# Reading a minibinder interface on a putative pre-16S rRNA nuclease

The target is a putative pre-16S rRNA nuclease from the Terrabacteria group.

Target sequence: MKKIIALDLGTKTLGIAITDALHIAAHGYENYLFEEGNYKKARQHILDILDKEDIDEIALGLPLHMSGQPSKRSESTLRFRDDLLSERPNLKIVMVDERMTSLIANKRLLEADLSRNKRKAVIDKMSAVVILESYLEMRNNPWLNKTKKS

Starting minibinder: HHHGGELSEEDRRRIEFLLRIMRILRAMIRGLFAQLLKVYERMPEVEKQGGDKELLRRLEAIAEAIFRASAYLKSLIRAKVAEIQRILQ

In silico complex, binder last:
């Protein structure tokens, strides 16, 4: 099977996670830095990865306000998705509601207090992994999770 | 070993065992990430309360230990994936 990536898009950072070819595990791939607002450069970087890794499926984190209302970040994320699809119409992009992952929700509460680039880089990469793990659980076999509840 | 055909019952049981271990390892990594968030939440509080340098150093050391433990657990997951791949070969 082809590998899958997950993206956590910020204003100047792009957290990237990738699966193995069996879609069993997610791990951090990269925390890509770009000039604030230069989403064209971030997009090109992703297109290069898609070609390098032969990937056609993305889980893209959607950072809504906890109320579910659009945020400035969620709007730029949706625009980023649309631009990727414009370049690659056959690309599968699935939006992952970040409110539904307890770790991502906790990250959102903490972000105003993060003070160091090292801490932020670790958190961003781990957030992308959590996004991808959440996607894989929903994608692969929801009834299997119910069967294995013990 | 499997020679590219159908899975034996023993190979199927081995794969399911490896998957169960990986679920435990992933749960441990998520627990470590939750603890890392708590450490990073505590650091600004200590800074506001006078910036006790020894306490801040201990909190940074805990964060580094969490990062190293998480990296080790991730390496164990990669080894289990490689084993599953060899069985399915």
């Amino acid at each position: 099977m082809k590998k899958i990536i997950a993206l956590d898009l910020g204003t100047k950072t792009l957290g990237i996670a990738i699966t193995d070819a069996l879609h069993i595990a997610a791990h951090g791939y990269e925390n890509y830095l770009f000039e604030e607002g230069n989403y064209k450069k971030a997009r090109q970087h992703i297109l290069d990865i898609l070609d390098k890794e032969d990937i056609d499926e993305i889980a893209l984190g959607l950072p809504l306000h906890m109320s579910g209302q659009p945020s400035k970040r969620s709007e730029s994320t949706l625009r980023f998705r649309d631009d990727l699809l414009s370049e690659r119409p056959n690309l599968k992009i699935v939006m992952v509601d970040e409110r539904m992952t307890s770790l991502i929700a906790n990250k959102r509460l903490l972000e105003a207090d993060l003070s160091r680039n090292k801490r932020k880089a670790v958190i961003d990469k781990m957030s992308a992994v959590v996004i991808l793990e959440s996607y894989l659980e929903m994608r692969n076999n929801p009834w299997l999770n119910k069967t294995k509840k013990s | 070993h499997h020679h590219g055909g159908e899975l034996s019952e023993e190979d199927r049981r081995r794969i399911e065992f490896l998957l169960r271990i990986m679920r435990i390892l992933r749960a441990m990594i998520r627990g470590l990430f939750a603890q890392l968030l708590k450490v990073y939440e505590r650091m600004p509080e200590v800074e506001k309360q006078g910036g006790d340098k020894e306490l801040l150093r201990r909190l940074e050391a805990i964060a580094e230990a969490i990062f190293r433990a998480s990296a080790y657990l991730k390496s164990l997951i990669r080894a289990k994936v490689a084993e599953i791949q060899r069985i399915l070969q």

Every structure here is a computed model, and every outcome is a prediction drawn from such models rather than a measurement.

## The helix 1 face and its helix 2 neighbors

The first mutant is R26Q, in binder helix 1, where the arginine hydrogen-bonds to the backbone of target I24 and rests against target E133. The change is predicted to be damaging, so the starting design remains the current lead. No reliable complex emerges; in this setting, a shorter, neutral side chain may replace arginine poorly.

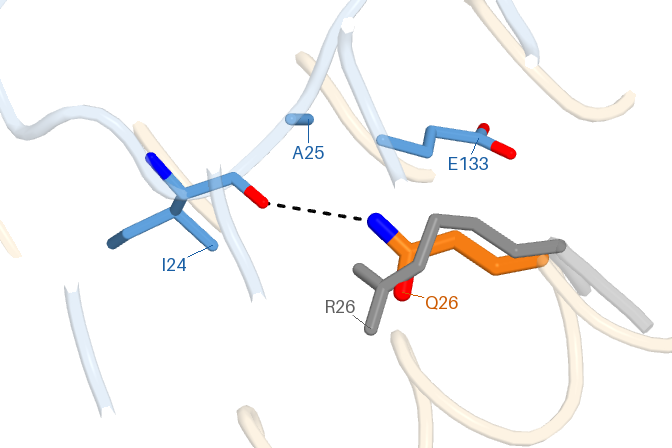
R26Q with target I24, A25 and E133, showing the old side chain in gray, the new one in orange and target residues in blue. Only one of the repeated predictions is pictured each time, with dashes for its possible hydrogen bonds; the text counts only contacts that most of the models share.

F33L+M43I alters two helix 1 residues: F33 lies against target L103, I123, M126 and V130, while M43 touches target R119. Together they are predicted to destabilize the complex. The binder's placement is uncertain. Leucine may underfill the hydrophobic patch, although its effect cannot be separated from that of M43I.

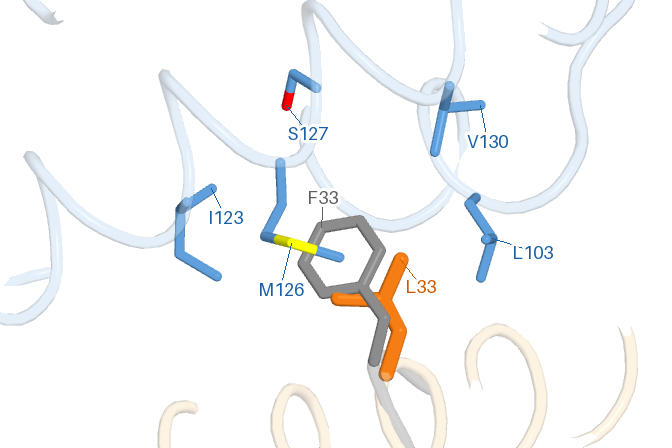
F33L, laid onto the earlier design's pose, with target L103, I123, M126, S127 and V130.

In E41D+Q85K, the original helix 1 glutamate meets target L110 and the helix 2 glutamine meets target L22. This pair is predicted to be damaging. The new contacts cannot be read with confidence, and either aspartate's shorter reach or lysine's charge beside a leucine could be responsible.

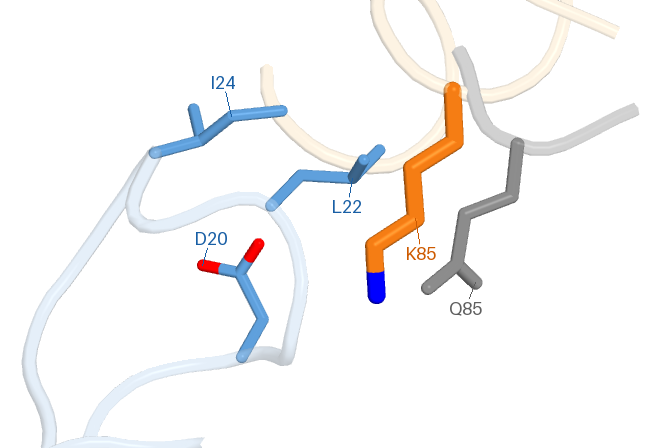
Q85K with target D20, L22 and I24.

## Along helix 2

E64Y replaces a glutamate that has no lasting contact with the target. It is predicted to destabilize the complex severely. The model settles on no clear arrangement, and the contacts do not explain the loss.

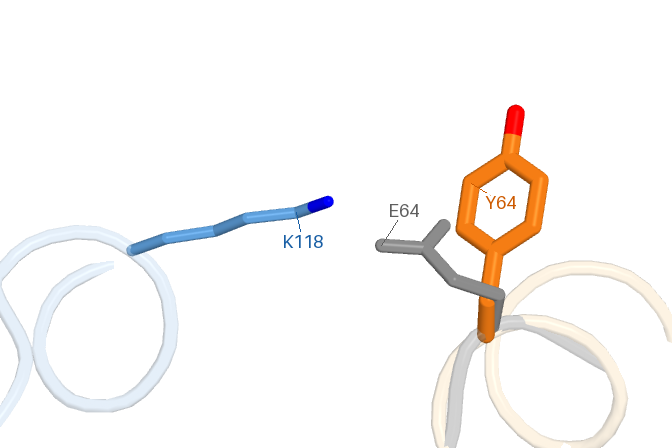
E64Y, superimposed on the earlier design's pose, with target K118.

Q85I puts a hydrophobic side chain in place of the glutamine beside target L22. The change is predicted to be tolerated, with no real gain, and is not kept. Isoleucine only grazes target L22 and I24. Binder F33 gains target S127 and binder L37 gains target K107, but binder R26 loses its hydrogen bond, and binder Y40 and L88 part from target L114 and L22, respectively. These shifts may cancel out.

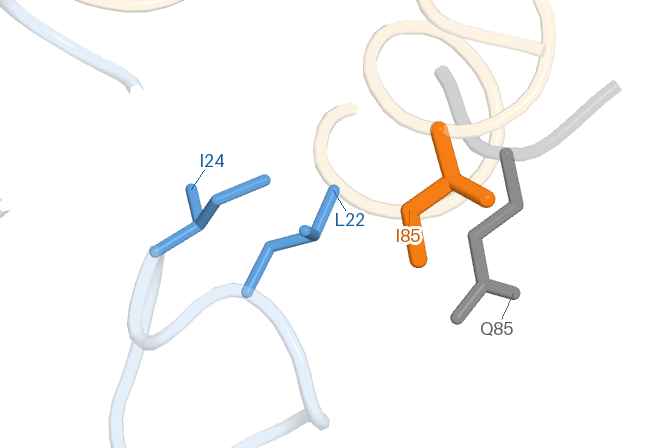
Q85I with target L22 and I24.

F67Q exchanges an aromatic ring lying against target V122 for a polar amide. It is predicted to be advantageous, and this mutant becomes the current lead. Glutamine keeps the V122 contact, while binder F33 and L37 pick up target S127 and K107. Q85I produces those same additions without benefit, so a likelier reason is that this site suits a smaller, more polar residue.

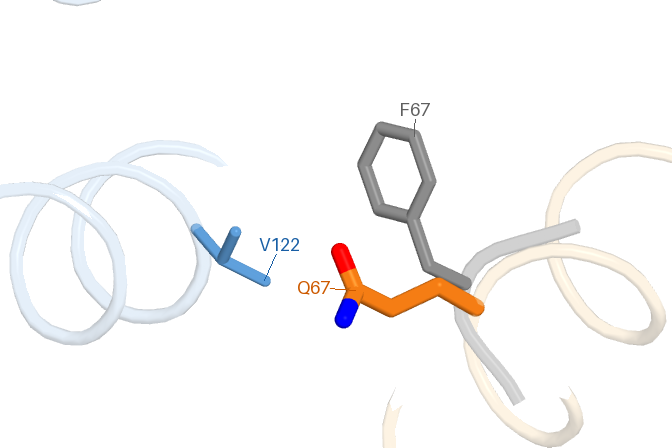
F67Q with target V122.

## The hydrophobic center

With Q67 in place, L37Y+V81R enlarges a residue on each helix. Binder L37 touches target K107, L110 and I123, and binder V81 touches target D20 and I24. The combination is predicted to be strongly damaging. No trustworthy model of the complex results, though crowding at one or both sites is plausible.

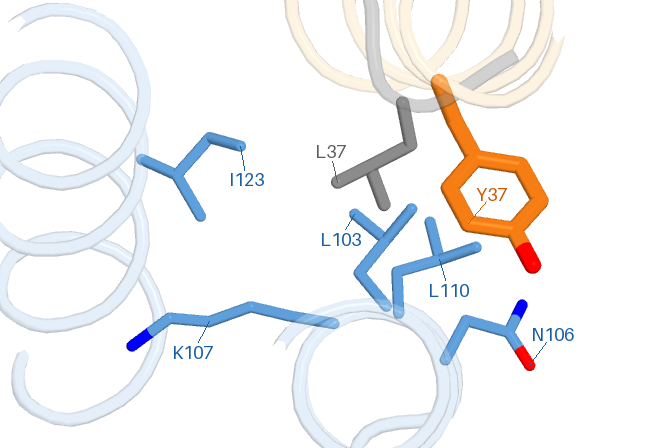
L37Y, laid onto the earlier design's pose, with target L103, N106, K107, L110 and I123.

R26I+F33L replaces the arginine next to target E133 and the ring that now spans target L103, I123, M126, S127 and V130. The pair is predicted to destabilize the complex greatly, leaving the binder without a well-defined position. Both mutants containing F33L fare poorly, which suggests that the ring matters, but neither isolates it.

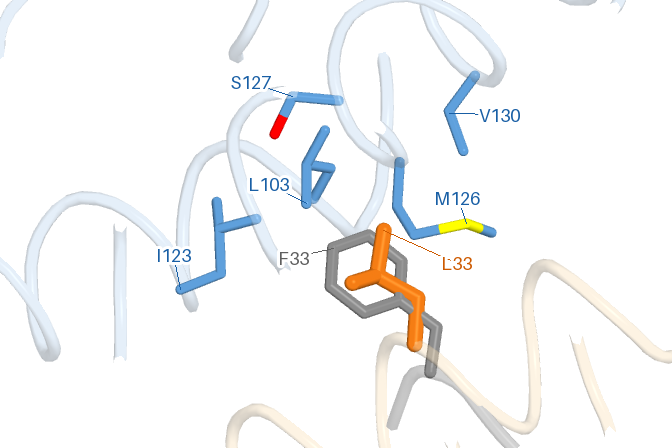
F33L with target L103, I123, M126, S127 and V130.

## The target's C-terminal tail and the interface rim

R12K+R26Q changes two helix 1 arginines. In the current lead, R12 hydrogen-bonds to the backbone of target K146, T147 and K149, and R26 meets target E133. This mutant is predicted to be very damaging. Its contacts are unresolved. Lysine may fail to reproduce arginine's spread of hydrogen bonds, adding to the cost seen earlier for R26Q.

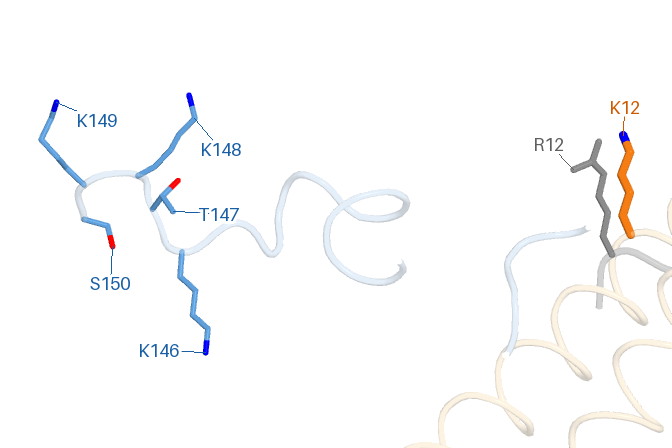
R12K with target K146, T147, K148, K149 and S150.

Q85I returns, now alongside Q67, where the original Q85 only brushes target D20, L22 and I24. Again it is predicted to be tolerated but neutral, and it is not carried forward. Isoleucine makes glancing contact with target L22 and I24, and binder R12 gains a hydrogen bond to the backbone of target K148. Position 85 seems too peripheral for added hydrophobicity to help.

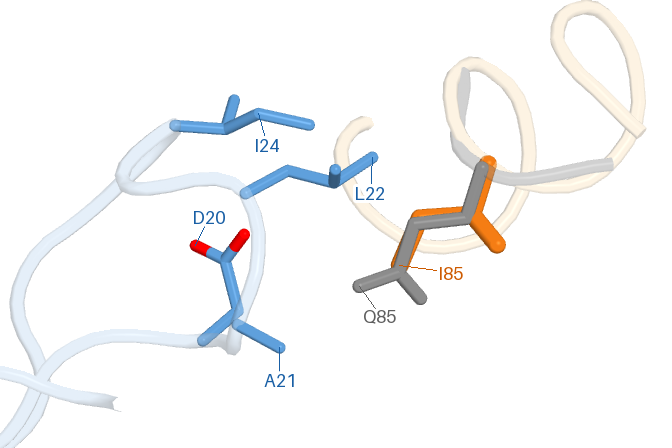
Q85I with target D20, A21, L22 and I24.

L19K+E41R introduces positive charges on helix 1, where L19 leans on target W143 and E41 on target L110. The changes are predicted to destabilize the complex. R41 still reaches L110, but K19 finds no steady partner. Binder L7 and R12 also lose their packing against target T147, and binder L88 loses target W143. A loosened hold on the tail is a plausible cause, though the charge reversal may contribute.

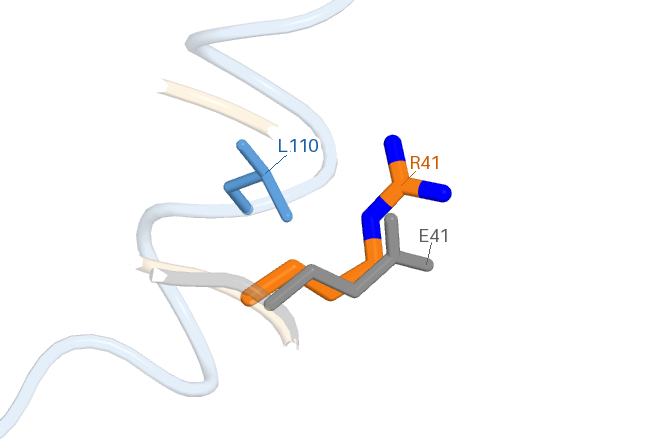
E41R with target L110.

## The salt bridges and the patch between them

In R26M+E60D, the helix 1 arginine adjoins target E133, and the helix 2 glutamate forms a salt bridge with target R119. This mutant is predicted to be highly damaging. Its bound geometry is uncertain, but methionine removes a positive charge near E133, and aspartate may be too short to keep the bridge.

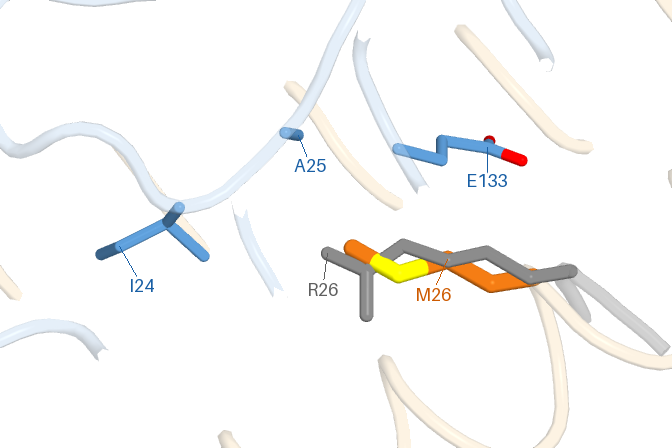
R26M with target I24, A25 and E133.

R30M+E47I makes two helix 1 positions nonpolar. R30 touches target L103 and forms a salt bridge with target E133, whereas E47 scarcely reaches target R119. The pair is predicted to destabilize the complex sharply. No dependable contacts remain to inspect; losing the salt bridge is the likelier cause, although neither change is tested alone.

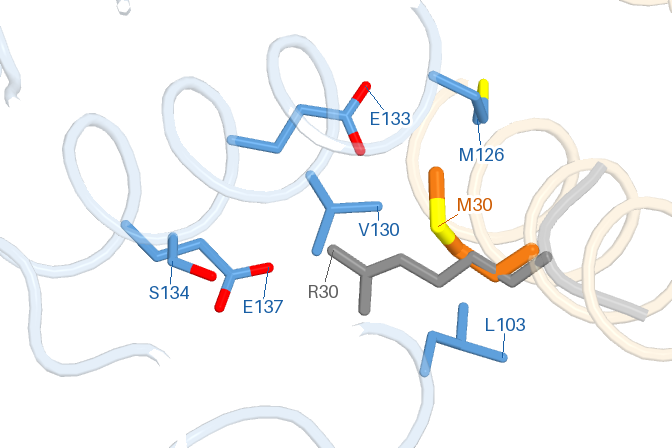
R30M with target L103, M126, V130, E133, S134 and E137.

F33I changes only the ring that covers target L103, I123, M126, S127 and V130. It is predicted to be severely damaging, and the F67Q design stays the current lead. The binder cannot be placed reliably. As suspected for leucine, a smaller aliphatic side chain probably cannot cover this broad surface.

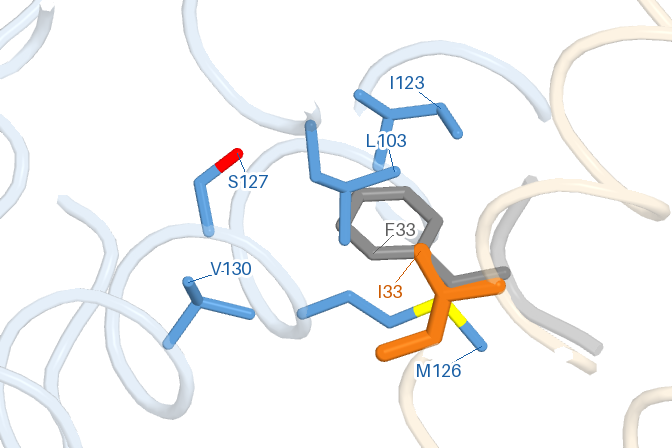
F33I with target L103, I123, M126, S127 and V130.

## The target's loop and strand from I24 to H27

K74D+R78Y replaces two basic residues on helix 2: K74 skims target M126, and R78 lies against target H27. The pair is predicted to stabilize the complex greatly, and both changes join Q67 in the current lead. D74 touches and hydrogen-bonds to H27, Y78 rests against the same histidine, and binder I77 now meets it too. A hydrogen-bond acceptor and an aromatic ring plausibly suit histidine better than two positive charges do, but the credit belongs to the pair.

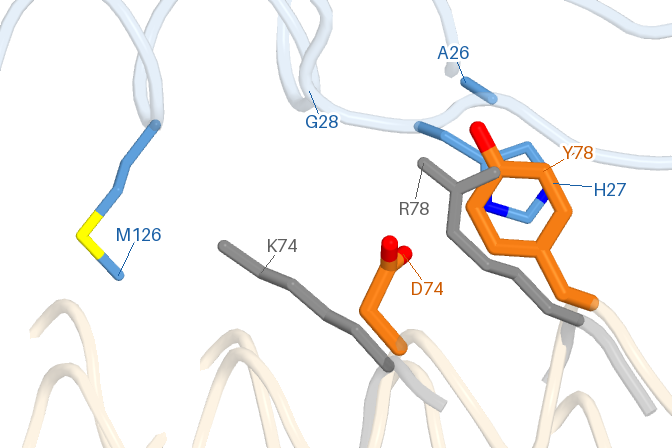
K74D+R78Y with target A26, H27, G28 and M126.

M22I+R26Q acts on helix 1. In the current lead, M22 contacts target I24, while R26 has only faint contact with target E133 and L144. The combination is predicted to be advantageous, and both changes are kept. I22 lightly touches target I24 and A25, and Q26 settles against target E133. Binder R23 gains target L144, while binder I84 loses target W143. R26 is already doing little in this background, which may explain why glutamine is now acceptable; alternatively, M22I may compensate for it.

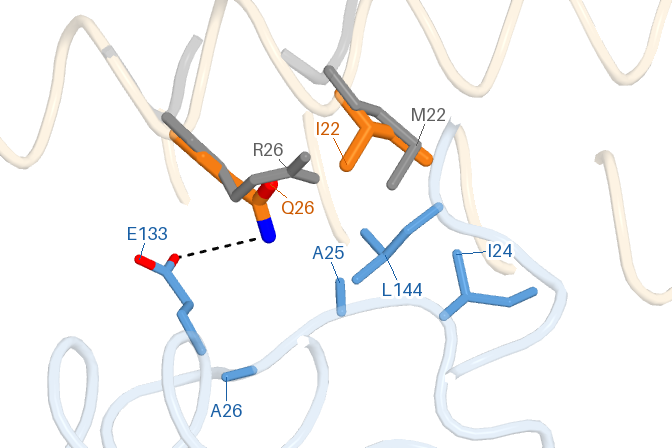
M22I+R26Q with target I24, A25, A26, E133 and L144.

## The interface as a whole

The best design of the series carries M22I+R26Q+F67Q+K74D+R78Y and is predicted to form a far more stable complex than the starting design, with a confidently modeled interface.

Final sequence: HHHGGELSEEDRRRIEFLLRIIRILQAMIRGLFAQLLKVYERMPEVEKQGGDKELLRRLEAIAEAIQRASAYLDSLIYAKVAEIQRILQ

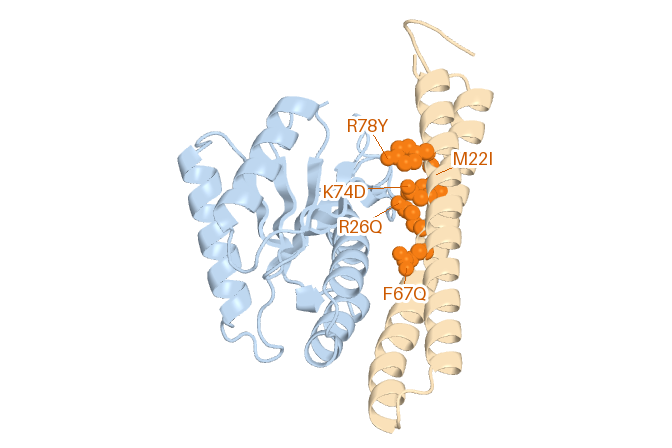
The whole final complex, with the target in pale blue, the binder in pale orange and side chains that differ from the start as orange spheres.

The predictions favor a hydrophobic center on helix 1: aromatic F33 over target L103, I123, M126, S127 and V130, and aliphatic L37 against target K107, L110 and I123. Long charged side chains flank it, with binder R30 pairing with target E133 and binder E60 with a target arginine, R116 in the final model. Nonpolar binder L19 and L88 meet target W143, while binder V81 and I84 cover target I24.

On helix 2, the models prefer polar Q67 beside target V122 and, above all, the acidic and aromatic pair D74 and Y78 around target H27. Binder position 26 depends on context: glutamine is disfavored in the starting design but favored together with I22 once that pair is present.

The predictions argue against replacing binder F33 with a smaller aliphatic residue or placing tyrosine at binder position 64. Less directly, because the evidence comes from paired changes, they also discourage bulk at binder positions 37 and 81, charge at position 19, and shortening or neutralizing the residues that form salt bridges.